Mutating a helical minibinder against an Actinomycetota methyltransferase domain

A phenylalanine on a surface loop marks this site, with two helices of the starting binder resting against its ring. The target is a methyltransferase domain-containing protein from Actinomycetota, and the binder is a 63-residue, three-helix miniprotein. All structures and binding effects described here were computed, and none was measured.

Target sequence: MTHTHPPHPTTQPTEAADFWEARYRDSDRVWSGRPNPLLVREASDLTPGAALDLGCGEGADAVWLAARGWQVTGVDISPTALERAAAHAAEAGVGDRTTWERHELGATFPQGSFDLVNAQFLQSPVPLARERVLRQAADAVVAGGTLLIVMHGGWPSWQSEPPFEADFPTLEGTLAELALPEADWSVETMAAVRKECVSPQGAVGFREDNVWRLRRHRGRDQVRV

Starting binder: SLDELFDEAEDVSESGIDPEMMEIALFYYYRKVSEHPDPEKSREVLRKIQKLFLKYRRKYKNQ

Folding the sequences together gives this model.
């Protein structure tokens, strides 16, 4: 028996979709096409297969993966973002390697099993949904596959007084929260990666992003040749 | 209260945070405002916060 729905305080799932969709329609963002650097660093040595890109936005990561031979499913809550992502994939000549699905992660999750599940700076409109979504992400990784997670590790160096109480999960805390059986998973990368960046006022500083590259072991029930 | 959350968001938007932290701030205020029991007022405040952050994000795009 499945739960129908937990109680909602004041916002329903369709309202969340409308809110985040309006953000894309009102944005005058310039499409850069650049994949996340830690995706490139951590995924370049992987053998292409099926990939899931959680919170794909306008498709930079998914298009990069597809250009390298991956069959990519990109998911986002915003239909406008997905339409733009599909157009970017077509312009890059990789449209036939991409599939785009609308999901409000936390409420729904794509079906399938993947050789790579990519979660770059994943945010959730529901407080407990990120933990659940990351566990669902781990469950979607095939035997021998990879879960790649990147999150901000803290405030940038120039933000000496945080303007609100953001929650930045630690490297160890996130791994513990996933609760992955050590018999079934190996940690291949777990690091805080510092990068130089420029503040809005033009000062040079740095920020740290946390990265986890987690490998699911091959078991007897799911061996692939 | 919703008025206090909007005032905080306005202060955040004026604090000089960068677009990546504005994204986190937007999710933070979305969660906080969504706890309010009046969904119509919550939607109104959230749209005001979103518009506010978009205005300040455009400021940094030109730099």
């Amino acid at each position: 028996m499945t739960h129908t729905h937990p109680p909602h305080p004041t916002t329903q799932p369709t309202e969340a979709a409308d809110f985040w969709e309006a953000r894309y329609r009102d944005s005058d963002r310039v499409w850069s096409g650049r994949p996340n650097p830690l995706l490139v660093r951590e995924a370049s040595d992987l053998t292409p297969g099926a990939a899931l890109d959680l919170g794909c936005g306008e498709g930079a990561d998914a298009v990069w993966l597809a250009a390298r031979g991956w069959q990519v499913t990109g998911v986002d809550i915003s239909p406008t973002a997905l339409e733009r992502a599909a157009a970017h994939a077509a312009e890059a000549g990789v449209g036939d390697r991409t599939t785009w699905e609308r999901h409000e992660l936390g409420a729904t999750f794509p079906q399938g099993s993947f050789d790579l599940v990519n979660a770059q700076f994943l945010q959730s409109p529901v407080p407990l949904a990120r933990e659940r979504v990351l566990r669902q992400a781990a469950d979607a990784v095939v035997a021998g596959g990879t879960l790649l997670i990147v999150m901000h590790g803290g405030w940038p160096s120039w933000q000496s007084e945080p303007p609100f109480e953001a929650d930045f999960p630690t490297l160890e805390g996130t791994l513990a929260e996933l609760a992955l059986p050590e018999a079934d998973w190996s940690v291949e990368t777990m690091a805080a990666v510092r990068k130089e960046c420029v503040s809005p006022q033009g000062a040079v500083g740095f920020r740290e992003d946390n990265v986890w590259r987690l490998r699911r072991h091959r078991g007897r029930d799911q061996v692939r040749v | 209260s919703l008025d206090e959350l909007f005032d905080e968001a306005e202060d955040v938007s004026e604090s000089g945070i960068d677009p990546e932290m504005m994204e986190i701030a937007l999710f933070y205020y979305y969660r906080k405002v969504s706890e309010h029991p009046d969904p119509e007022k919550s939607r109104e405040v959230l749209r005001k916060i979103q518009k506010l952050f978009l205005k300040y994000r455009r400021k940094y795009k030109n730099q």

That phenylalanine, target F164, lay near target P163, H152 and F168. Binder helix 2 ran across this patch and on to a target helix carrying F19, W20 and R23, which binder helix 3 also touched. Each mutant was compared with the baseline, the best design up to that point. Mutations always refer to the binder.

1. I17T/P39I/R57F was predicted to impair binding severely. In the binder loop, T17 traded nonpolar packing on target P163 for a hydrogen bond to target Q159, and I39 lost the proline's contact with target T10. F57 replaced a positive charge near target R29 with packing on target R23. The pose also shifted, obscuring which mutation was costly, and the starting design remained the baseline.

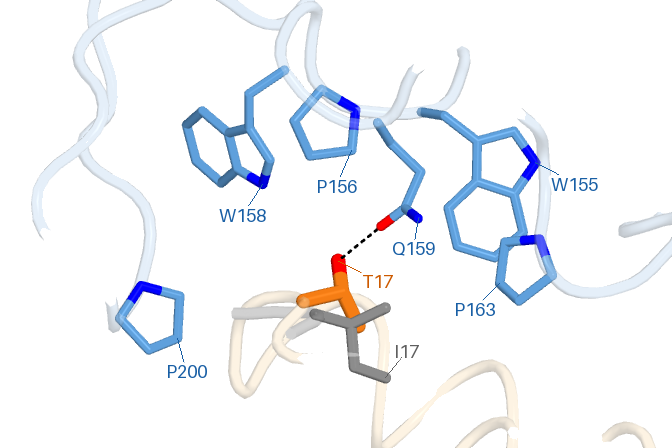
I17T is shown near target Q159 and P163, with the old side chain gray, the new one orange and target residues blue. Each close-up shows one of several predicted models, with close polar atoms joined by dashes; the text goes by what most predictions agree on, which may be fewer bonds.

2. With E20P/I24L/Y60N, computed binding went up. Early in helix 2, P20 gave up a salt bridge to target R207 and contact with target H152, but still packed on the arginine. L24 kept target H152, F164 and F168 and added target Q123, while N60 nearly let go of target P200. Proline often suits the start of a helix, and leucine may have fitted the aromatic patch better, though neither was tested alone. All three mutations entered the baseline.

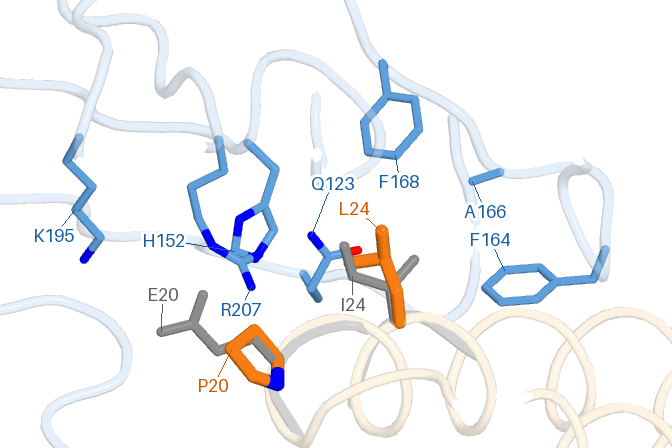
I24L and E20P are shown with target Q123, H152, F164, F168 and R207.

3. Predicted affinity was much lower for L26I/Y28F/L46V. I26 held target F19 but lost target W20, the shorter V46 no longer reached target F19, and F28 kept the tyrosine's partners. Binder Y30 also lost target A16 and W20. These conservative changes may together have loosened packing on the target helix, and they were dropped.

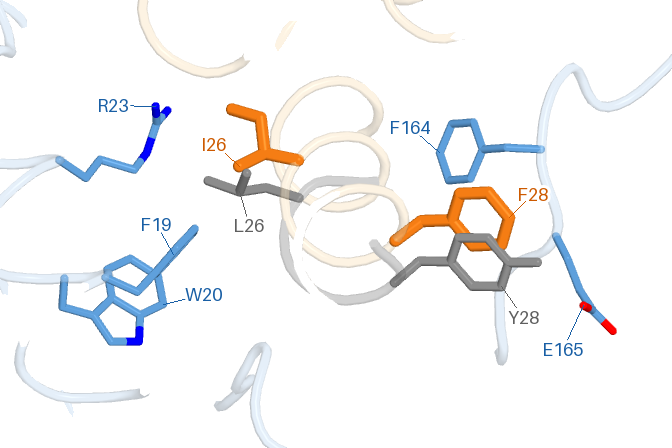
Y28F and L26I are shown with target F19, W20, F164 and E165.

4. E23Q/L24M/L46K was predicted to be strongly deleterious. Q23 exchanged a salt bridge with target R23 for a hydrogen bond to target Q123, which M24 no longer touched. K46 left target F19 to pair with target E15. The pose moved, and the new polar contacts apparently did not repay the losses. The baseline stood.

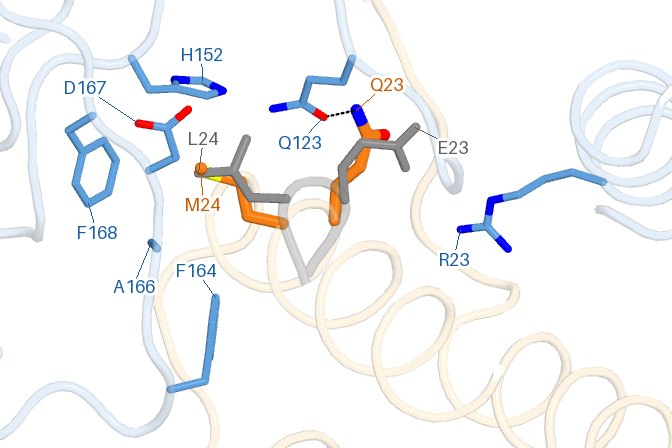
L24M and E23Q are shown with target R23, Q123, H152, F164 and F168.

5. Computed binding fell sharply with Y28W/E35H/R47L, which gave no reliable pose and was discarded. Only Y28 had been in steady contact, against target F164 and E165. Tryptophan may have been too bulky there, but the other mutations could have disturbed the binder's own fold.

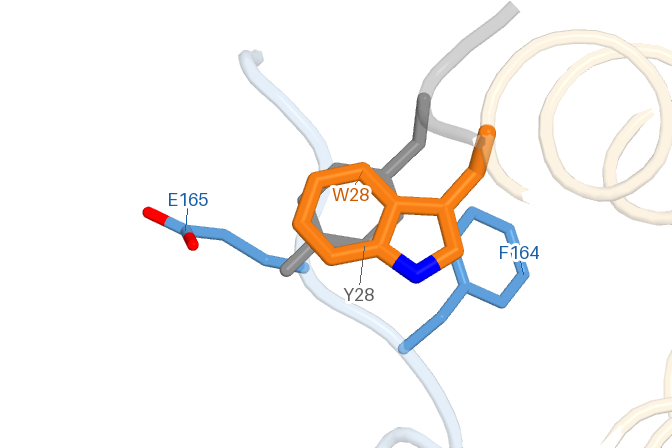
Y28W is shown beside target F164 and E165.

6. S15W/M21W/E23D was predicted to impair binding greatly, and its placement was uncertain. Binder S15 had touched target P163, and the flexible M21 had fitted among target H152, W155, P156 and F168. Two rigid rings might crowd these spots, while aspartate would shorten the reach toward target R23. None was kept.

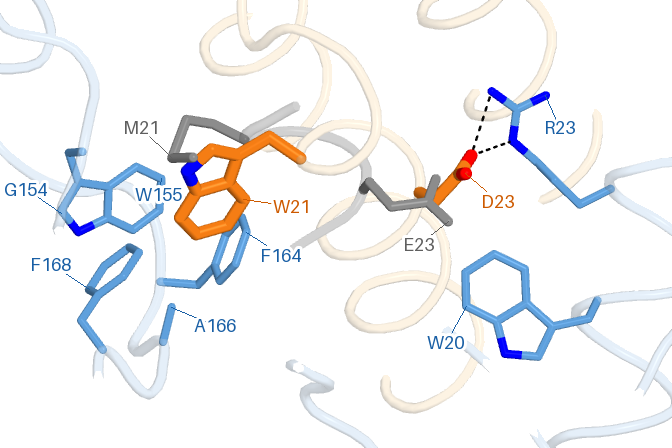
M21W and E23D are shown with target R23, W155, F164 and F168.

7. For L26S/S34A/L46R, predicted affinity was lower. The small, polar S26 lost target F19 and W20, and R46 swapped packing on target F19 for a salt bridge to target E15. Position 34 had no steady contact either way. Removing two leucines from the aromatic surface was a plausible cost, and the baseline was retained.

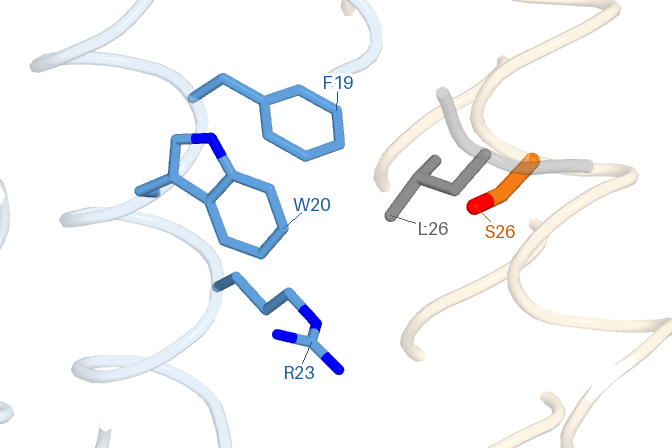
L26S is shown with target F19, W20 and R23.

8. P20M/Y29D/R43Y sent computed binding far down, with no trustworthy pose. It removed the proline resting on target R207, put a charge where binder Y29 had grazed target F164, and gave up binder R43's salt bridge to target E15. Any of these could have mattered, and all were set aside.

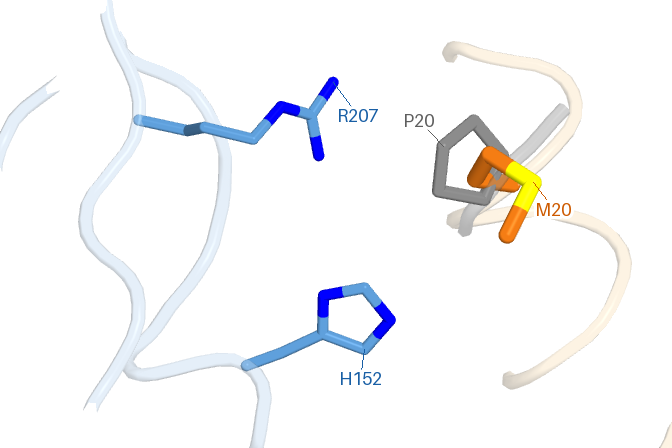
P20M, laid onto the earlier design's pose, is shown with target H152 and R207.

9. L24A/L46Q/R57K was predicted to be highly deleterious and could not be placed with confidence. Alanine would probably leave a gap where L24 had met target Q123, H152, F164 and F168. Glutamine replaced the leucine on target F19, while R57 had lacked a steady partner. The baseline did not change.

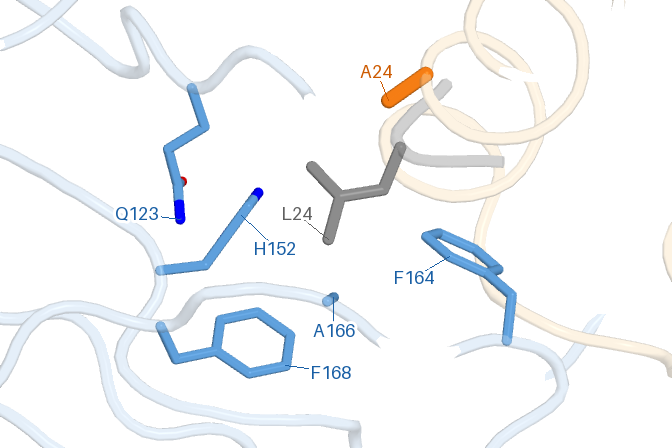
L24A is shown with target Q123, H152, F164 and F168.

10. Computed binding went down for I17L/P39K/Q50F. L17 added target Q159 and F164 to its contact with target P163, and K39 found no partner. F50 gained target A22 but lost a hydrogen bond to the backbone of target F19. Binder L26 and Y30 both left target W20, so local gains came with losses elsewhere. The mutant was dropped.

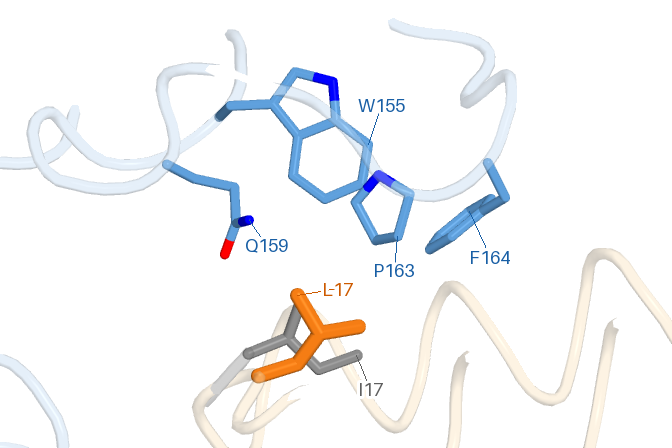
I17L is shown with target Q159, P163 and F164.

11. Predicted affinity dropped steeply with I17T/L24R/A25S, and no dependable pose emerged. All three positions had offered nonpolar surface to the region around target P163 and F164. Making them polar, especially by placing a charge among aromatic rings, probably carried a cost for shedding water. They were not carried forward.

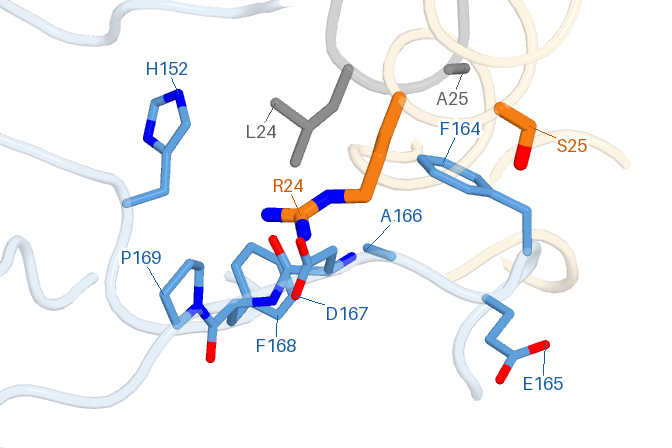
L24R and A25S, laid onto the earlier design's pose, are shown with target H152, F164 and F168.

12. P20W/L26F/P39T was predicted to impair binding heavily. W20 on the binder left target R207 for target H152 and F168, while binder M21 lost target H152 in a shifted pose. F26 touched only target F19, and T39 had no steady partner. The tryptophan may have displaced its neighbor, and the baseline stayed.

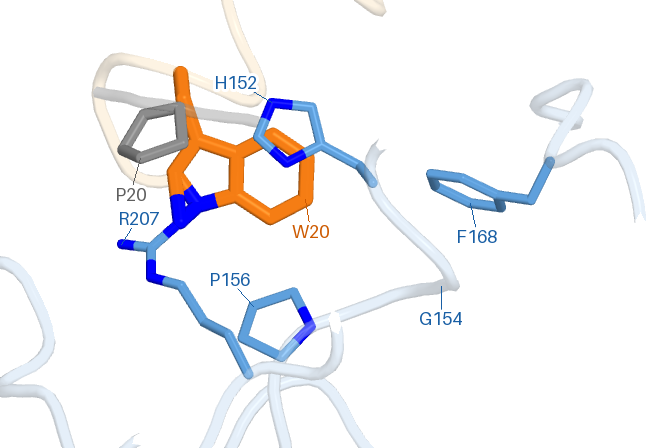
P20W is shown with target H152, F168 and R207.

13. With L24Y/P37V/N60I, computed binding was far lower. Y24 kept all of leucine's partners and added target A166 and a hydrogen bond to target Q123, while V37 and I60 made no steady contact. The pose shifted, however, and binder S15 and D18 lost target P163 and P200, respectively. The larger ring may have pushed the binder out of place, and the mutant was discarded.

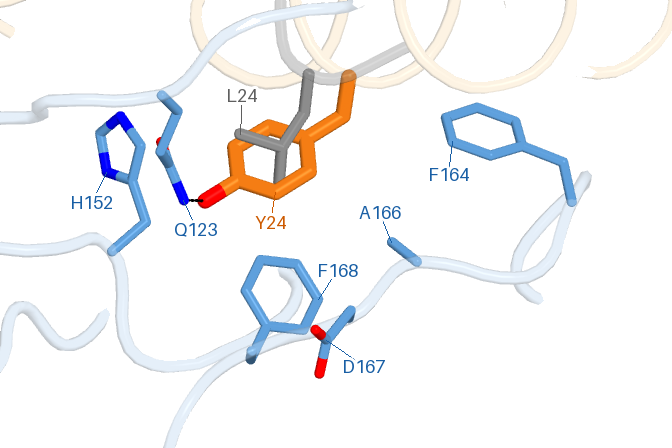
L24Y is shown with target Q123, H152, F164, A166 and F168.

14. L26Y/Y28H/R57F was predicted to improve binding. Y26 kept target F19 without target W20, and H28 kept target F164 without target E165. F57 packed on target F19 and R23, where arginine had made no steady contact. As the pose shifted, binder I17 gained target W155, while binder Y30 and L46 left target F19. Aromatic packing from helix 3 may have helped, but R57F had also appeared in mutant 1, so the credit belonged to the combination. It became the baseline.

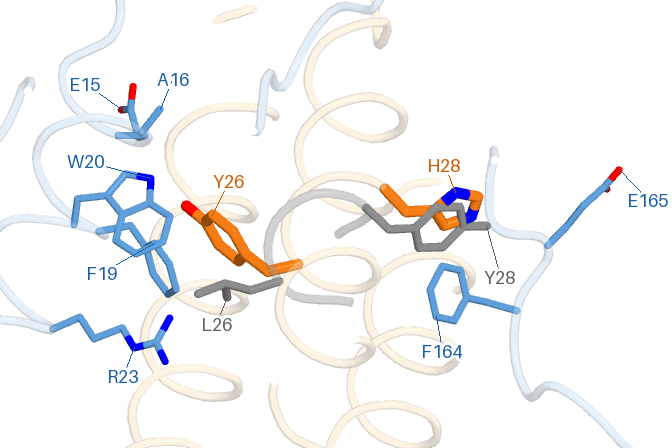
L26Y and Y28H are shown with target F19, W20, F164 and E165.

15. Predicted affinity was far lower for G16D/Q50R/L54R. D16 only brushed the target. R50 and R54 formed salt bridges to target E15 and D26, respectively, but both left target F19. Position 50 also lost its hydrogen bond to the target backbone. Exposed charge pairs seemed a poor exchange for that packing, and the baseline held.

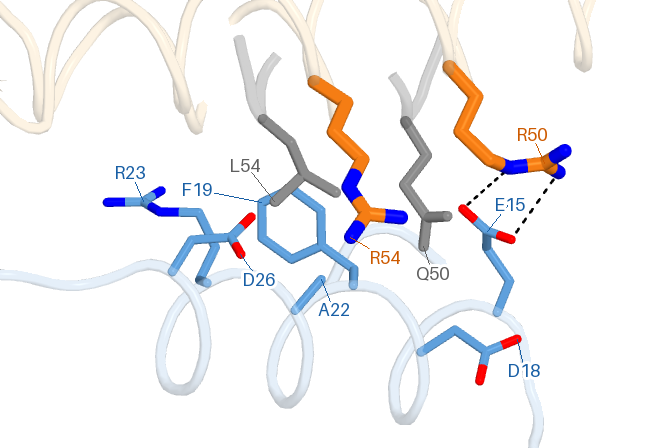
Q50R and L54R are shown with target E15, F19, A22, R23 and D26.

16. G16D/I17L/D18P was predicted to be deleterious. D16 made hydrogen bonds to target S199 and the backbone of target Q201, but L17 lost target F164. P18 packed on target P156, W158 and C197 while giving up the salt bridge to target R207. Binder V12 and S15 left target P163, suggesting a less favorable seating of the loop. These mutations were not kept.

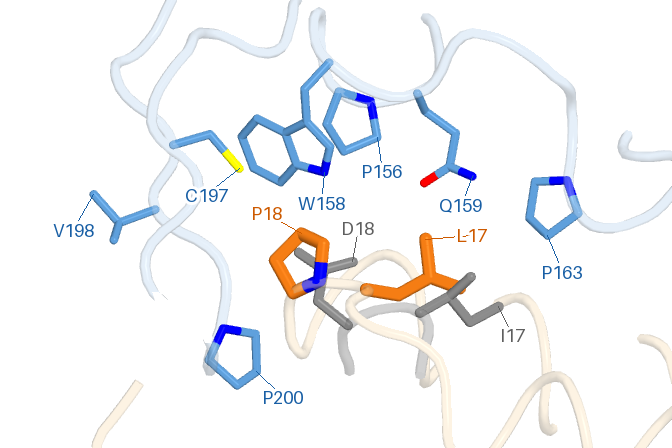
D18P and I17L are shown with target P156, W158, P163, C197 and P200.

17. Computed binding declined with I17L/H28Y/L54R. L17 kept only target P163, losing target W155 and F164, while Y28 regained target E165. R54 again traded target F19, A22 and R23 for a salt bridge to target D26. Thinner nonpolar packing at both patches was a likely explanation, and the baseline was unchanged.

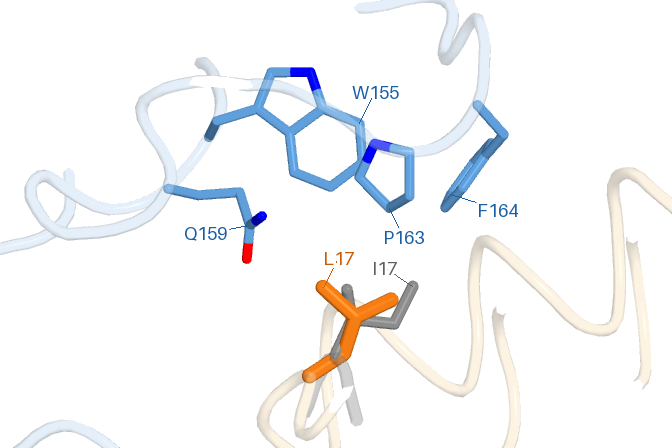
I17L is shown with target W155, P163 and F164.

18. F27M/L54V/Q63L was predicted to be neutral. M27 kept target W20 and P125 and exchanged target Q123 for target F19. V54 retained only target F19, and position 63 stayed free of steady contact. Positions 27 and 54 both remained nonpolar, which may explain the tolerance. With no clear gain, the baseline was kept.

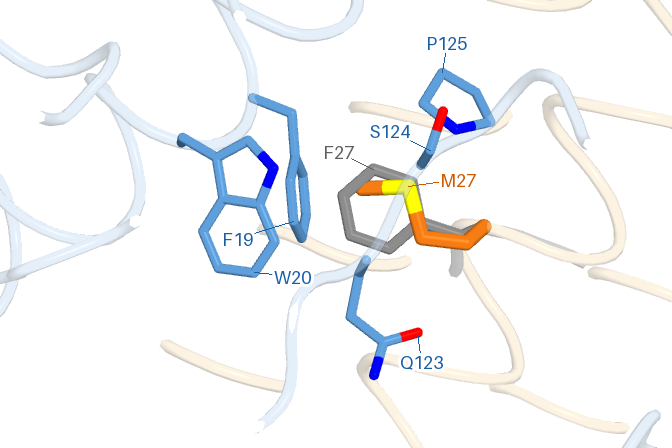
F27M is shown with target F19, W20, Q123 and P125.

The best design was mutant 14, carrying E20P/I24L/L26Y/Y28H/R57F/Y60N. Its interface was confidently modelled, and its predicted affinity was much higher than that of the starting binder.

Final binder: SLDELFDEAEDVSESGIDPPMMELAYFHYYRKVSEHPDPEKSREVLRKIQKLFLKYFRKNKNQ

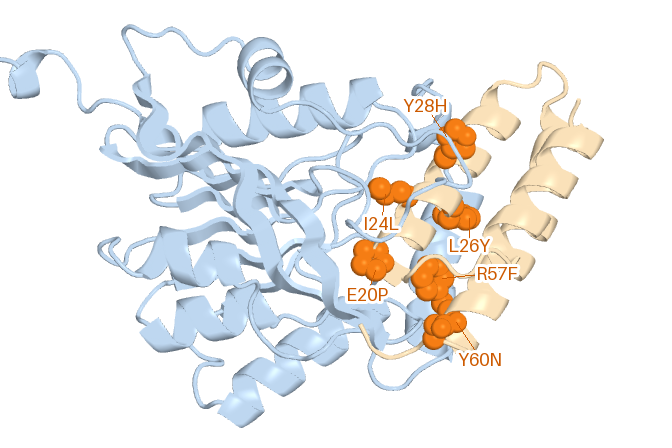
The final complex is shown with the target pale blue, the binder pale orange and side chains that differ from the start as orange spheres.

The predictions favored nonpolar cover over two target patches. Around target W155, P163, F164, H152 and F168, they favored binder I17, M21 and L24, with binder V12, A25 and H28 also against target F164. Around target F19, W20 and R23, they favored aromatic Y26 and F57 on the binder, with nonpolar side chains at 27 and 54, where methionine and valine were tolerated together. Binder P20 rested on target R207, and binder D18, E23, R43 and R58 made salt bridges to target R207, R23, E15 and D26, respectively.

The predictions disfavored mutants with tiny, charged, aromatic or methionine replacements at 24, tryptophan at 20, 21 or 28, or threonine or leucine at 17. Mutants that traded packing on target F19 for salt bridges from 46, 50 or 54 also fared poorly. Because mutations always came in threes, these preferences remain inferences about combinations.